# A nanobody against a DUF1858 domain

How do you hold a greasy patch that has charges around its rim? Our target, a DUF1858 domain-containing protein from Paenibacillus, presents leucine, isoleucine and methionine side chains flanked by arginines. A binder must cover the hydrocarbon while finding partners, or water, for the charges. All the structures and binding effects we discuss are computed predictions, and none is measured.

Here is the target: MNKTLDLTKTVFDLCATDPEIIRIMQSLGFEQIANPVLLNTAGRIMTIPRGAKARGIDMDVIMDTFEREGYHVIGKEGNRNE

And here is the starting nanobody: QVQLQESGGGLVQPGGSLRLSCAASGSDISGYAVGWYRQAPGKQREQVATIFDDGDTKYADSVKGRFTISRDNAKNTVYLQMNSLKPEDTAVYYCNALRFYRSGPVDMSWGQGTQVTVSS

The two are predicted to dock like this:
Amino acid sequence: MNKTLDLTKTVFDLCATDPEIIRIMQSLGFEQIANPVLLNTAGRIMTIPRGAKARGIDMDVIMDTFEREGYHVIGKEGNRNE
Amino acid sequence: QVQLQESGGGLVQPGGSLRLSCAASGSDISGYAVGWYRQAPGKQREQVATIFDDGDTKYADSVKGRFTISRDNAKNTVYLQMNSLKPEDTAVYYCNALRFYRSGPVDMSWGQGTQVTVSS
Repeated sequence: MNKTLDLTKTVFDLCATDPEIIRIMQSLGFEQIANPVLLNTAGRIMTIPRGAKARGIDMDVIMDTFEREGYHVIGKEGNRNE
Repeated sequence: QVQLQESGGGLVQPGGSLRLSCAASGSDISGYAVGWYRQAPGKQREQVATIFDDGDTKYADSVKGRFTISRDNAKNTVYLQMNSLKPEDTAVYYCNALRFYRSGPVDMSWGQGTQVTVSS
């Protein structure tokens, strides 16, 4: 069964259903994502694209990394780096 | 450090309205994502409404169409207009301010909460 990364979902929702996302996001420079206080607050309002913009991390790098980990990335058109 | 003070809570009948205010001090709120969370007794805290520094908003499904978040950066204040209130909206409402920087720790602050009670 293919894994799906829906970029329109919050970081909290993604990590709650698939904890491996925490490890991958940490490898991309989002080290505080594992802090449960921040995941339950900031993570409930943040999406991956918004977090990437705030940190200056290229969305193409993030998407390529998740695709190498076996994810099918969806929701890209609604989450352009702006 | 930004410090947050909520006001505007109270007792209201079903179908009524309240306007919550979150006044910030100590720092300029304009770079923060500011939002409201609520917690009813015996329930988990839930996100209600957030306004980002770019003006984008996010609402919980249970409040869409009834609640409106807005910000007035000149007054360093964020508002939550709550219309068509229901008994299930009864909770303590907390203001939260959040800022990511390109590097370094997340800056996050909470207010002390204001009680909203919706009952006949």

Numbering runs sequentially along each chain, with no antibody scheme. At the outset, the binder's CDR2 loop meets target I45 and R50, while CDR3 spreads across target L38, T41, A42, M46 and R55. Each mutant is built on the best design so far, the incumbent, and compared with it.

## CDR2 and the flank of CDR3

Grafting F52->R onto the starting design is predicted to loosen its grip greatly. The phenylalanine, in CDR2, rests against target I45 and R50, whereas the mutant has no reliable pose. We can infer a double penalty: a flat packing surface disappears, and a positive charge arrives beside a target arginine. We keep F52.

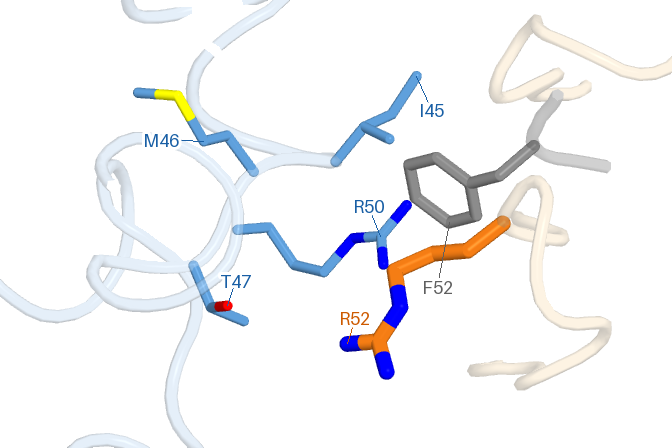
F52->R beside target I45, M46, T47 and R50, with the old side chain gray, the new one orange and the target's residues blue. Throughout, dashed lines are the polar contacts of just the one model drawn; the text counts only contacts that most of the models share.

The binder bearing D56->A, K58->R, F100->I and P105->R is predicted to engage the target more tightly than the incumbent. In CDR2, position 56 gives up its salt bridge to target R50, and position 58 leaves target I45 to graze T10 and T47. In CDR3, I100 keeps target M46 and trades A42 for A54 and R55, while R105 has no lasting partner. Binder L98 gains target M46, and binder T57 hydrogen-bonds to target N81, though binder Y101 and G104 lose their backbone bonds to R55. Better hydrophobic fit may contribute, but we cannot credit any single change. All four go forward.

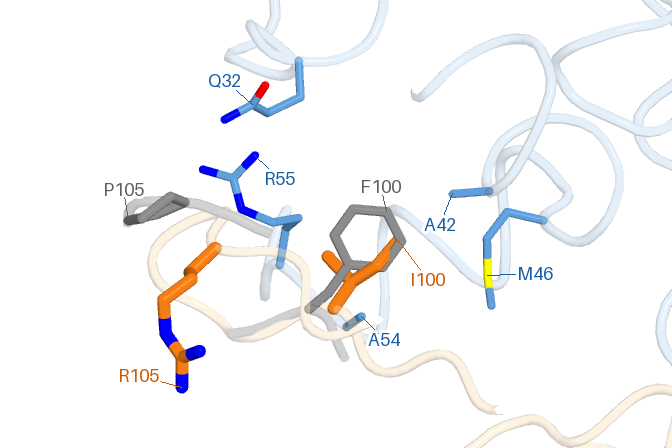
F100->I and P105->R, with target Q32, A42, M46, A54 and R55.

Once D53->R is in place, the binder is predicted to bind far more loosely. This CDR2 aspartate only brushes target R50; the arginine holds on to nothing, and the whole binder docks differently. Reversing a charge near R50 plausibly causes repulsion, even from a position with so little direct contact. D53 stays.

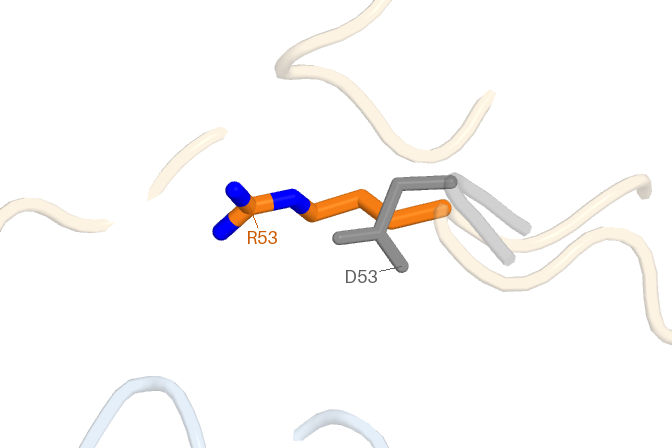
D53->R, with the old binder laid onto the new pose and no target residue near enough to draw.

The predicted outcome of D107->E is a more stable complex. Neither acid at this CDR3 position makes lasting contact with the target. The gains appear elsewhere: binder R58 lies against target E82 and forms a salt bridge with it, and framework Q47 hydrogen-bonds to the backbone of target R44. The contacts do not tell us how a longer acid brings this about. This mutant becomes the incumbent.

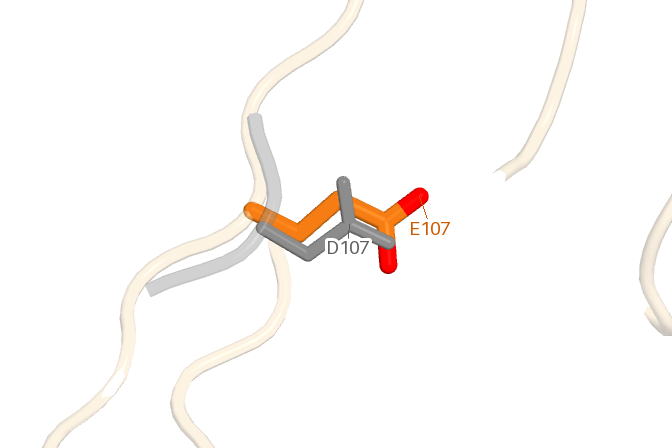
D107->E, with no target residue near enough to draw.

Grafting F52->H onto the incumbent leaves its predicted grip about the same. Histidine still lies against target R50, though it loses I45, and binder R58 loses its salt bridge. Compare the arginine we saw here: a flat, largely uncharged ring seems to be what this position needs. With nothing gained, we retain phenylalanine.

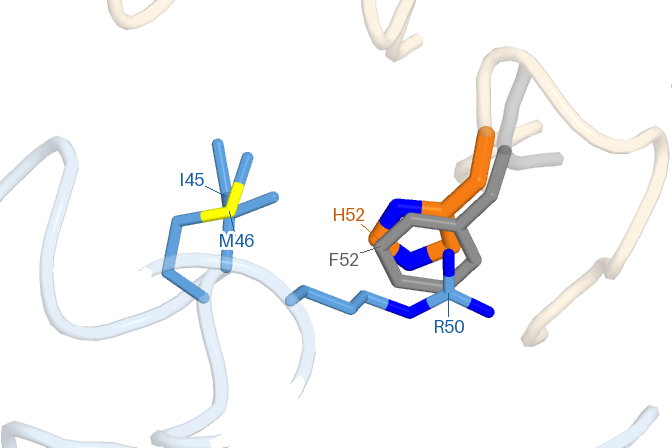
F52->H, with target I45, M46 and R50.

## Across the loops and toward the target's tail

The binder bearing T50->V, A56->Q, R58->H and V106->I is predicted to engage the target far less tightly. Binder V50, like the threonine, only grazes target I45. Q56 exchanges contact with target R80 for a hydrogen bond to R50, and I106 adds target Q32 to its contact with L38. But H58 loses both of the arginine's partners, target E82 and the backbone of I45, and binder T57 loses its backbone pairing with E82. Releasing the target's tail is a plausible cause, though the changes are not separated. We keep none.

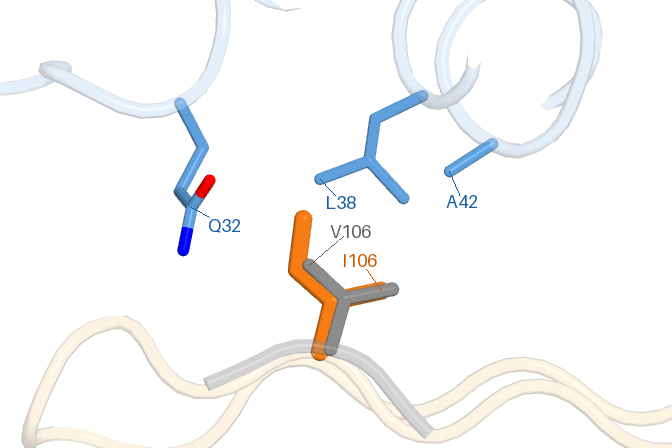
V106->I, with target Q32, L38 and A42.

Once D28->P is introduced, the binder is predicted to bind about as before. Neither residue at this CDR1 position holds the target, which probably explains why losing a charge and stiffening the backbone matter so little. The incumbent stands.

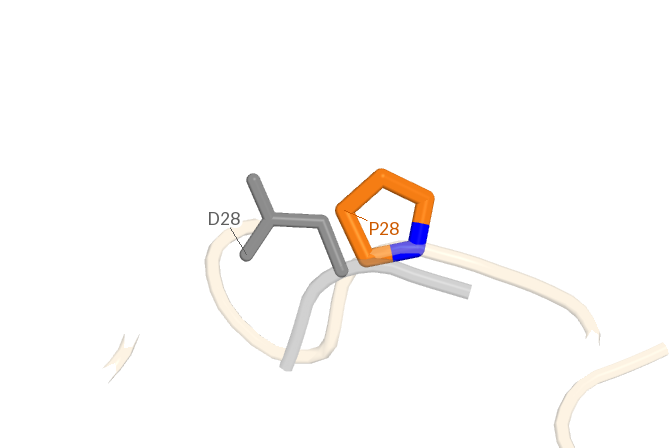
D28->P, with no target residue near enough to draw.

Together, F52->A, A56->Q, S103->Q and M108->Q are predicted to destabilize the complex severely. No dependable pose emerges, so we can only ask what is removed. The binder loses the ring that covers target I45 and R50, and a polar amide replaces the methionine on target T41 and A42. The alanine against target R80 and the serine near R55 go too. Lost nonpolar packing is a reasonable suspicion, and we set the mutant aside.

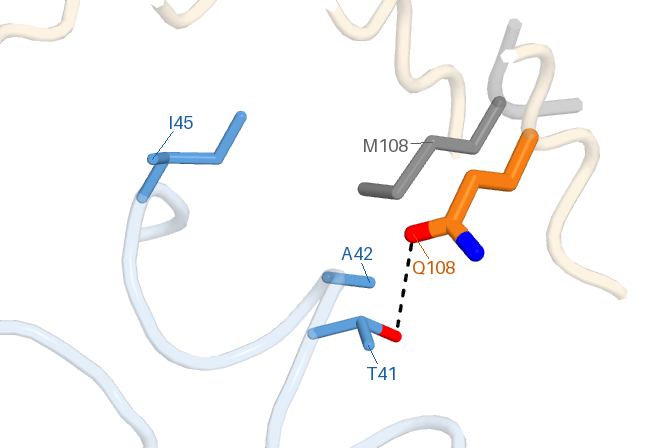
M108->Q, with target T41, A42 and I45.

Grafting T57->H onto the incumbent makes little difference to its predicted grip. This CDR2 threonine pairs its backbone with target R80 and E82 and hydrogen-bonds to N81. Histidine concentrates on N81, both bonding to it and leaning against it. The tail can apparently be held in more than one way. T57 remains.

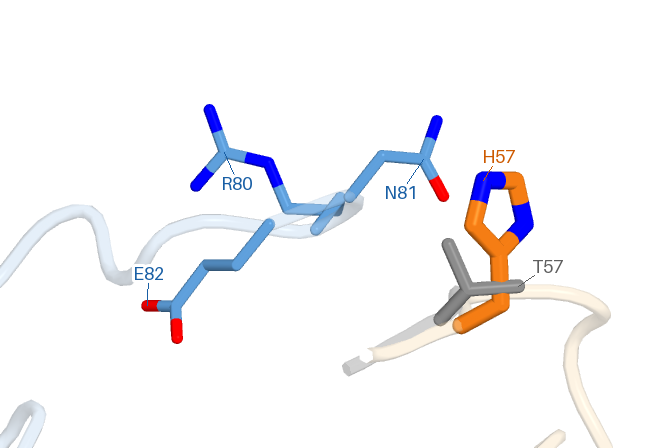
T57->H, with target R80, N81 and E82.

The binder bearing S103->T is predicted to engage the target about as tightly as the incumbent. Both residues merely skim target R55 from CDR3, so the extra methyl group seems to have little to do. We keep serine.

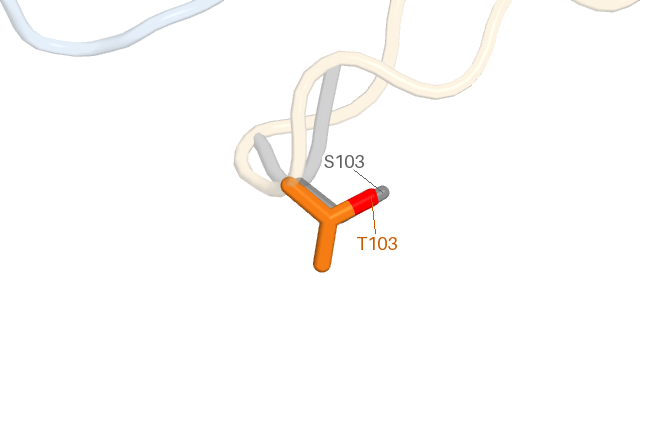
S103->T, with no target residue near enough to draw.

Once A33->P, A56->D, R58->L and S103->T are combined, the binder is predicted to bind far more loosely. P33, in CDR1, only brushes target I45 and M46, and T103 still skims R55. D56 restores the salt bridge to target R50, L58 settles on I45, and binder M108 gains target L38. Yet binder positions 57 and 58 both lose target E82, and binder Q47 loses R44. An attractive new ion pair need not repay what is lost around it. The incumbent is unchanged.

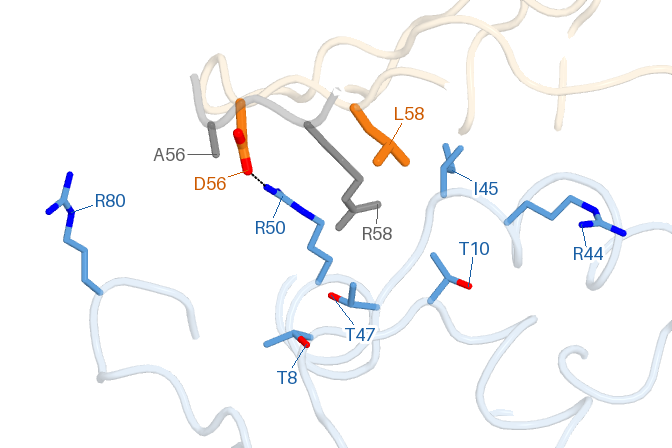
R58->L and A56->D, with target residues including T10, R44, I45, T47, R50 and R80.

The predicted outcome of R58->Y is a less stable complex. Here we have position 58 in isolation. Arginine hydrogen-bonds to the backbone of target I45 and pairs with E82; tyrosine finds no lasting partner, and the bonds from binder Q47 to target R44 and binder T57 to target E82 go as well. A long, positive hydrogen-bond donor seems suited to linking the patch with the tail. R58 stays.

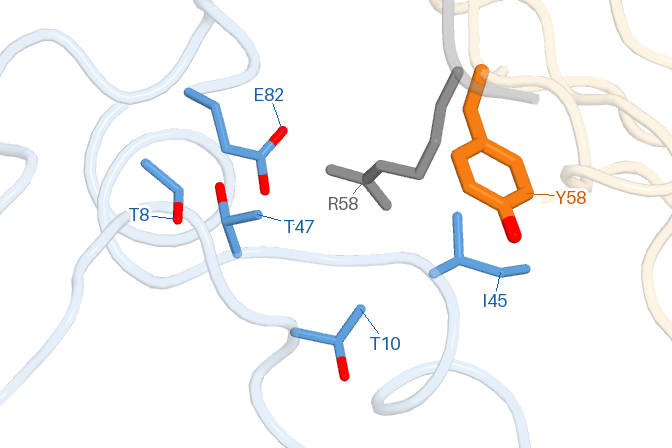
R58->Y, with target T8, T10, I45, T47 and E82.

## The hydrophobic patch and its rim

Grafting V106->Y onto the incumbent is predicted to loosen its grip sharply. Both CDR3 residues rest on target L38, but with tyrosine, binder Q47 loses target R44 and binder R58 no longer lies against E82. Perhaps the large ring fits only by shifting the binder. We retain valine.

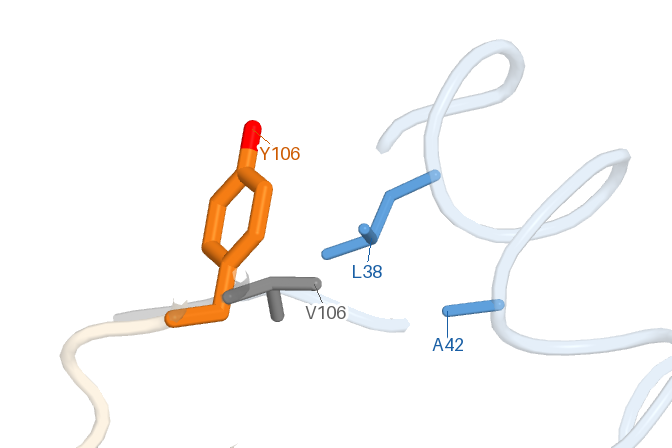
V106->Y, with target L38 and A42.

The binder bearing D54->T, R58->L, L98->I and S103->T is predicted to engage the target far less tightly, and it has no trustworthy pose. The changes remove the binder's charged partners for target R50 and E82. They also move the branch point of residue 98, which covers target A42, I45 and M46. S103->T is neutral alone, so suspicion falls on the others, but we cannot divide the blame. None goes forward.

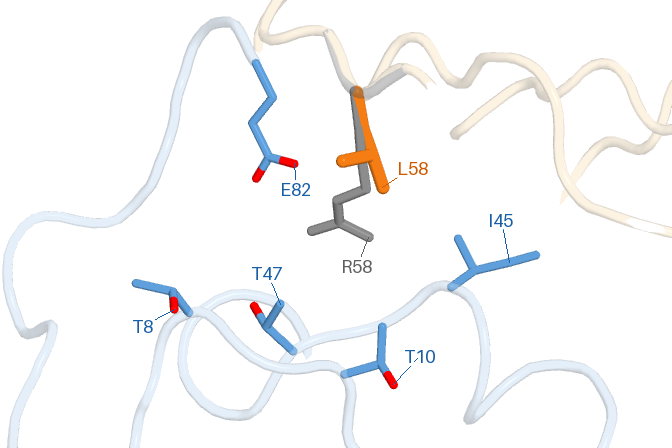
R58->L, with the mutant laid onto the earlier design's pose, near target T8, T10, I45, T47 and E82.

Once A56->I, L98->F, I100->L and R102->S are in place, the binder is predicted to bind much more loosely. F98 keeps the leucine's partners, but L100 trades target M46 for G51. S102 preserves a backbone bond to target R55 without the arginine's packing, and I56 leaves target R80 to graze R50. The binder's hold on target R44 and E82 also erodes. Shape may matter here as much as hydrophobicity, and we stay with the incumbent.

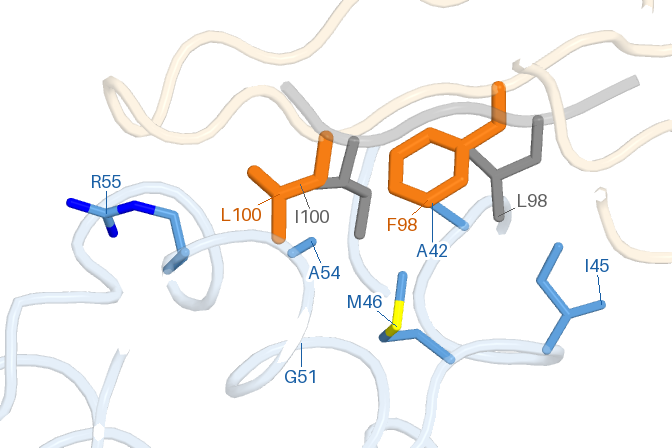
I100->L and L98->F, with target A42, I45, M46, G51, A54 and R55.

The combination of D54->F, L98->Y, S103->R and V106->K is predicted to destabilize the complex greatly. With no credible pose, we reason from chemistry. Target R50 loses its acidic partner, a hydroxyl enters the nonpolar patch, and positive charges arrive near target R55 and L38. Any of these could hurt, and we keep none.

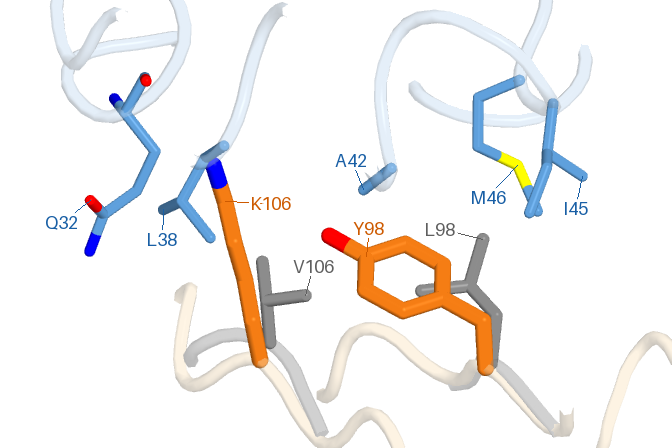
L98->Y and V106->K, with the mutant laid onto the earlier design's pose, near target Q32, L38, A42, I45 and M46.

Grafting G104->M onto the incumbent is predicted to loosen its grip greatly. Glycine hardly reaches target Q32 and R55, whereas methionine nestles against F30 and R55, and binder D54 gains a salt bridge to target K53. Meanwhile, binder F52 loses target I45, binder Q47 loses R44, and binder R58 loses its salt bridge. Added bulk in CDR3, or lost flexibility, may pull the rest out of register. Glycine stays.

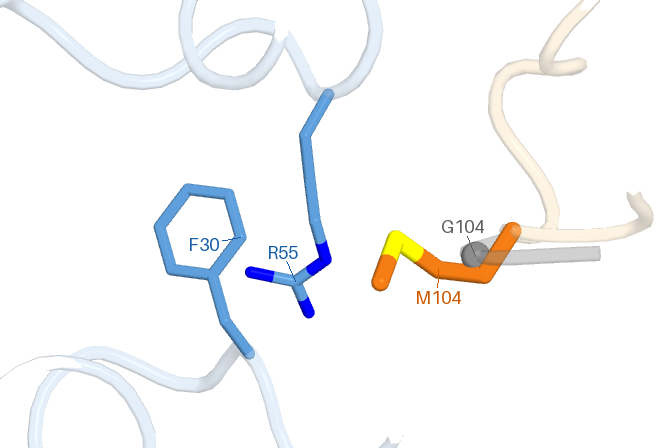
G104->M, with target F30 and R55.

The binder bearing T50->L is predicted to engage the target more tightly than the incumbent. Threonine at this CDR2 position scarcely reaches target I45, as does the similarly sized valine we saw earlier. Leucine extends farther and packs against it, probably filling a nonpolar gap. Binder Q47 loses its bond to target R44, so that bond appears dispensable. We adopt the change.

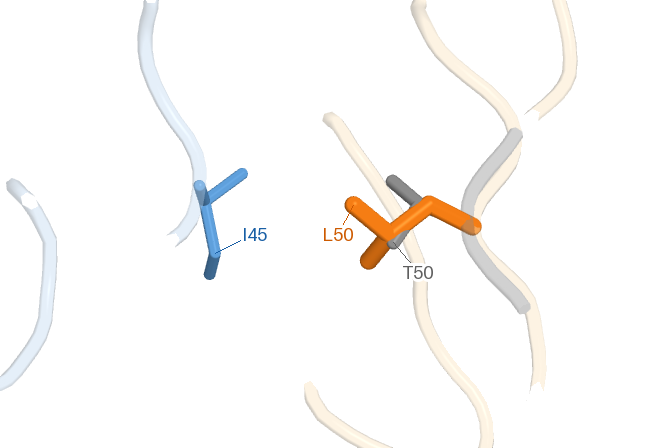
T50->L, with target I45.

## The whole interface

The best design carries T50->L, D56->A, K58->R, F100->I, P105->R and D107->E. Its modelled interface is confident, and it is predicted to bind far better than the start.

Its sequence is: QVQLQESGGGLVQPGGSLRLSCAASGSDISGYAVGWYRQAPGKQREQVALIFDDGATRYADSVKGRFTISRDNAKNTVYLQMNSLKPEDTAVYYCNALRIYRSGRVEMSWGQGTQVTVSS

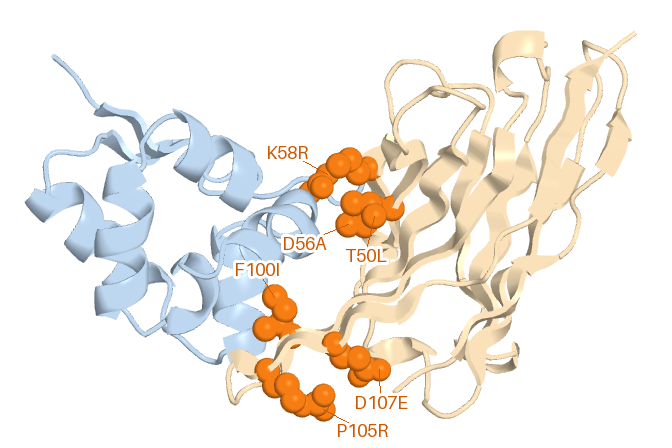
The final complex, with the target pale blue, the binder pale orange and side chains that differ from the start as orange spheres.

So what does this target want? The predictions favor fitted nonpolar side chains over its patch: binder L50 on target I45, L98 across A42, I45 and M46, I100 on M46, A54 and R55, V106 on L38, and M108 on T41 and A42. Of these, only positions 50 and 106 are tested alone.

At the rim, they favor a flat ring at binder position 52 and an acid at 54, both facing target R50, with binder R102 against target R55. Binder R58 links the backbone of target I45 to E82, while threonine or histidine at 57 holds the tail. Glutamate at 107 helps for reasons the contacts leave open.

The predictions argue against arginine at binder positions 52 and 53, against giving up R58, and against large side chains at 104 and 106. Judge each new contact by what happens to the rest of the interface.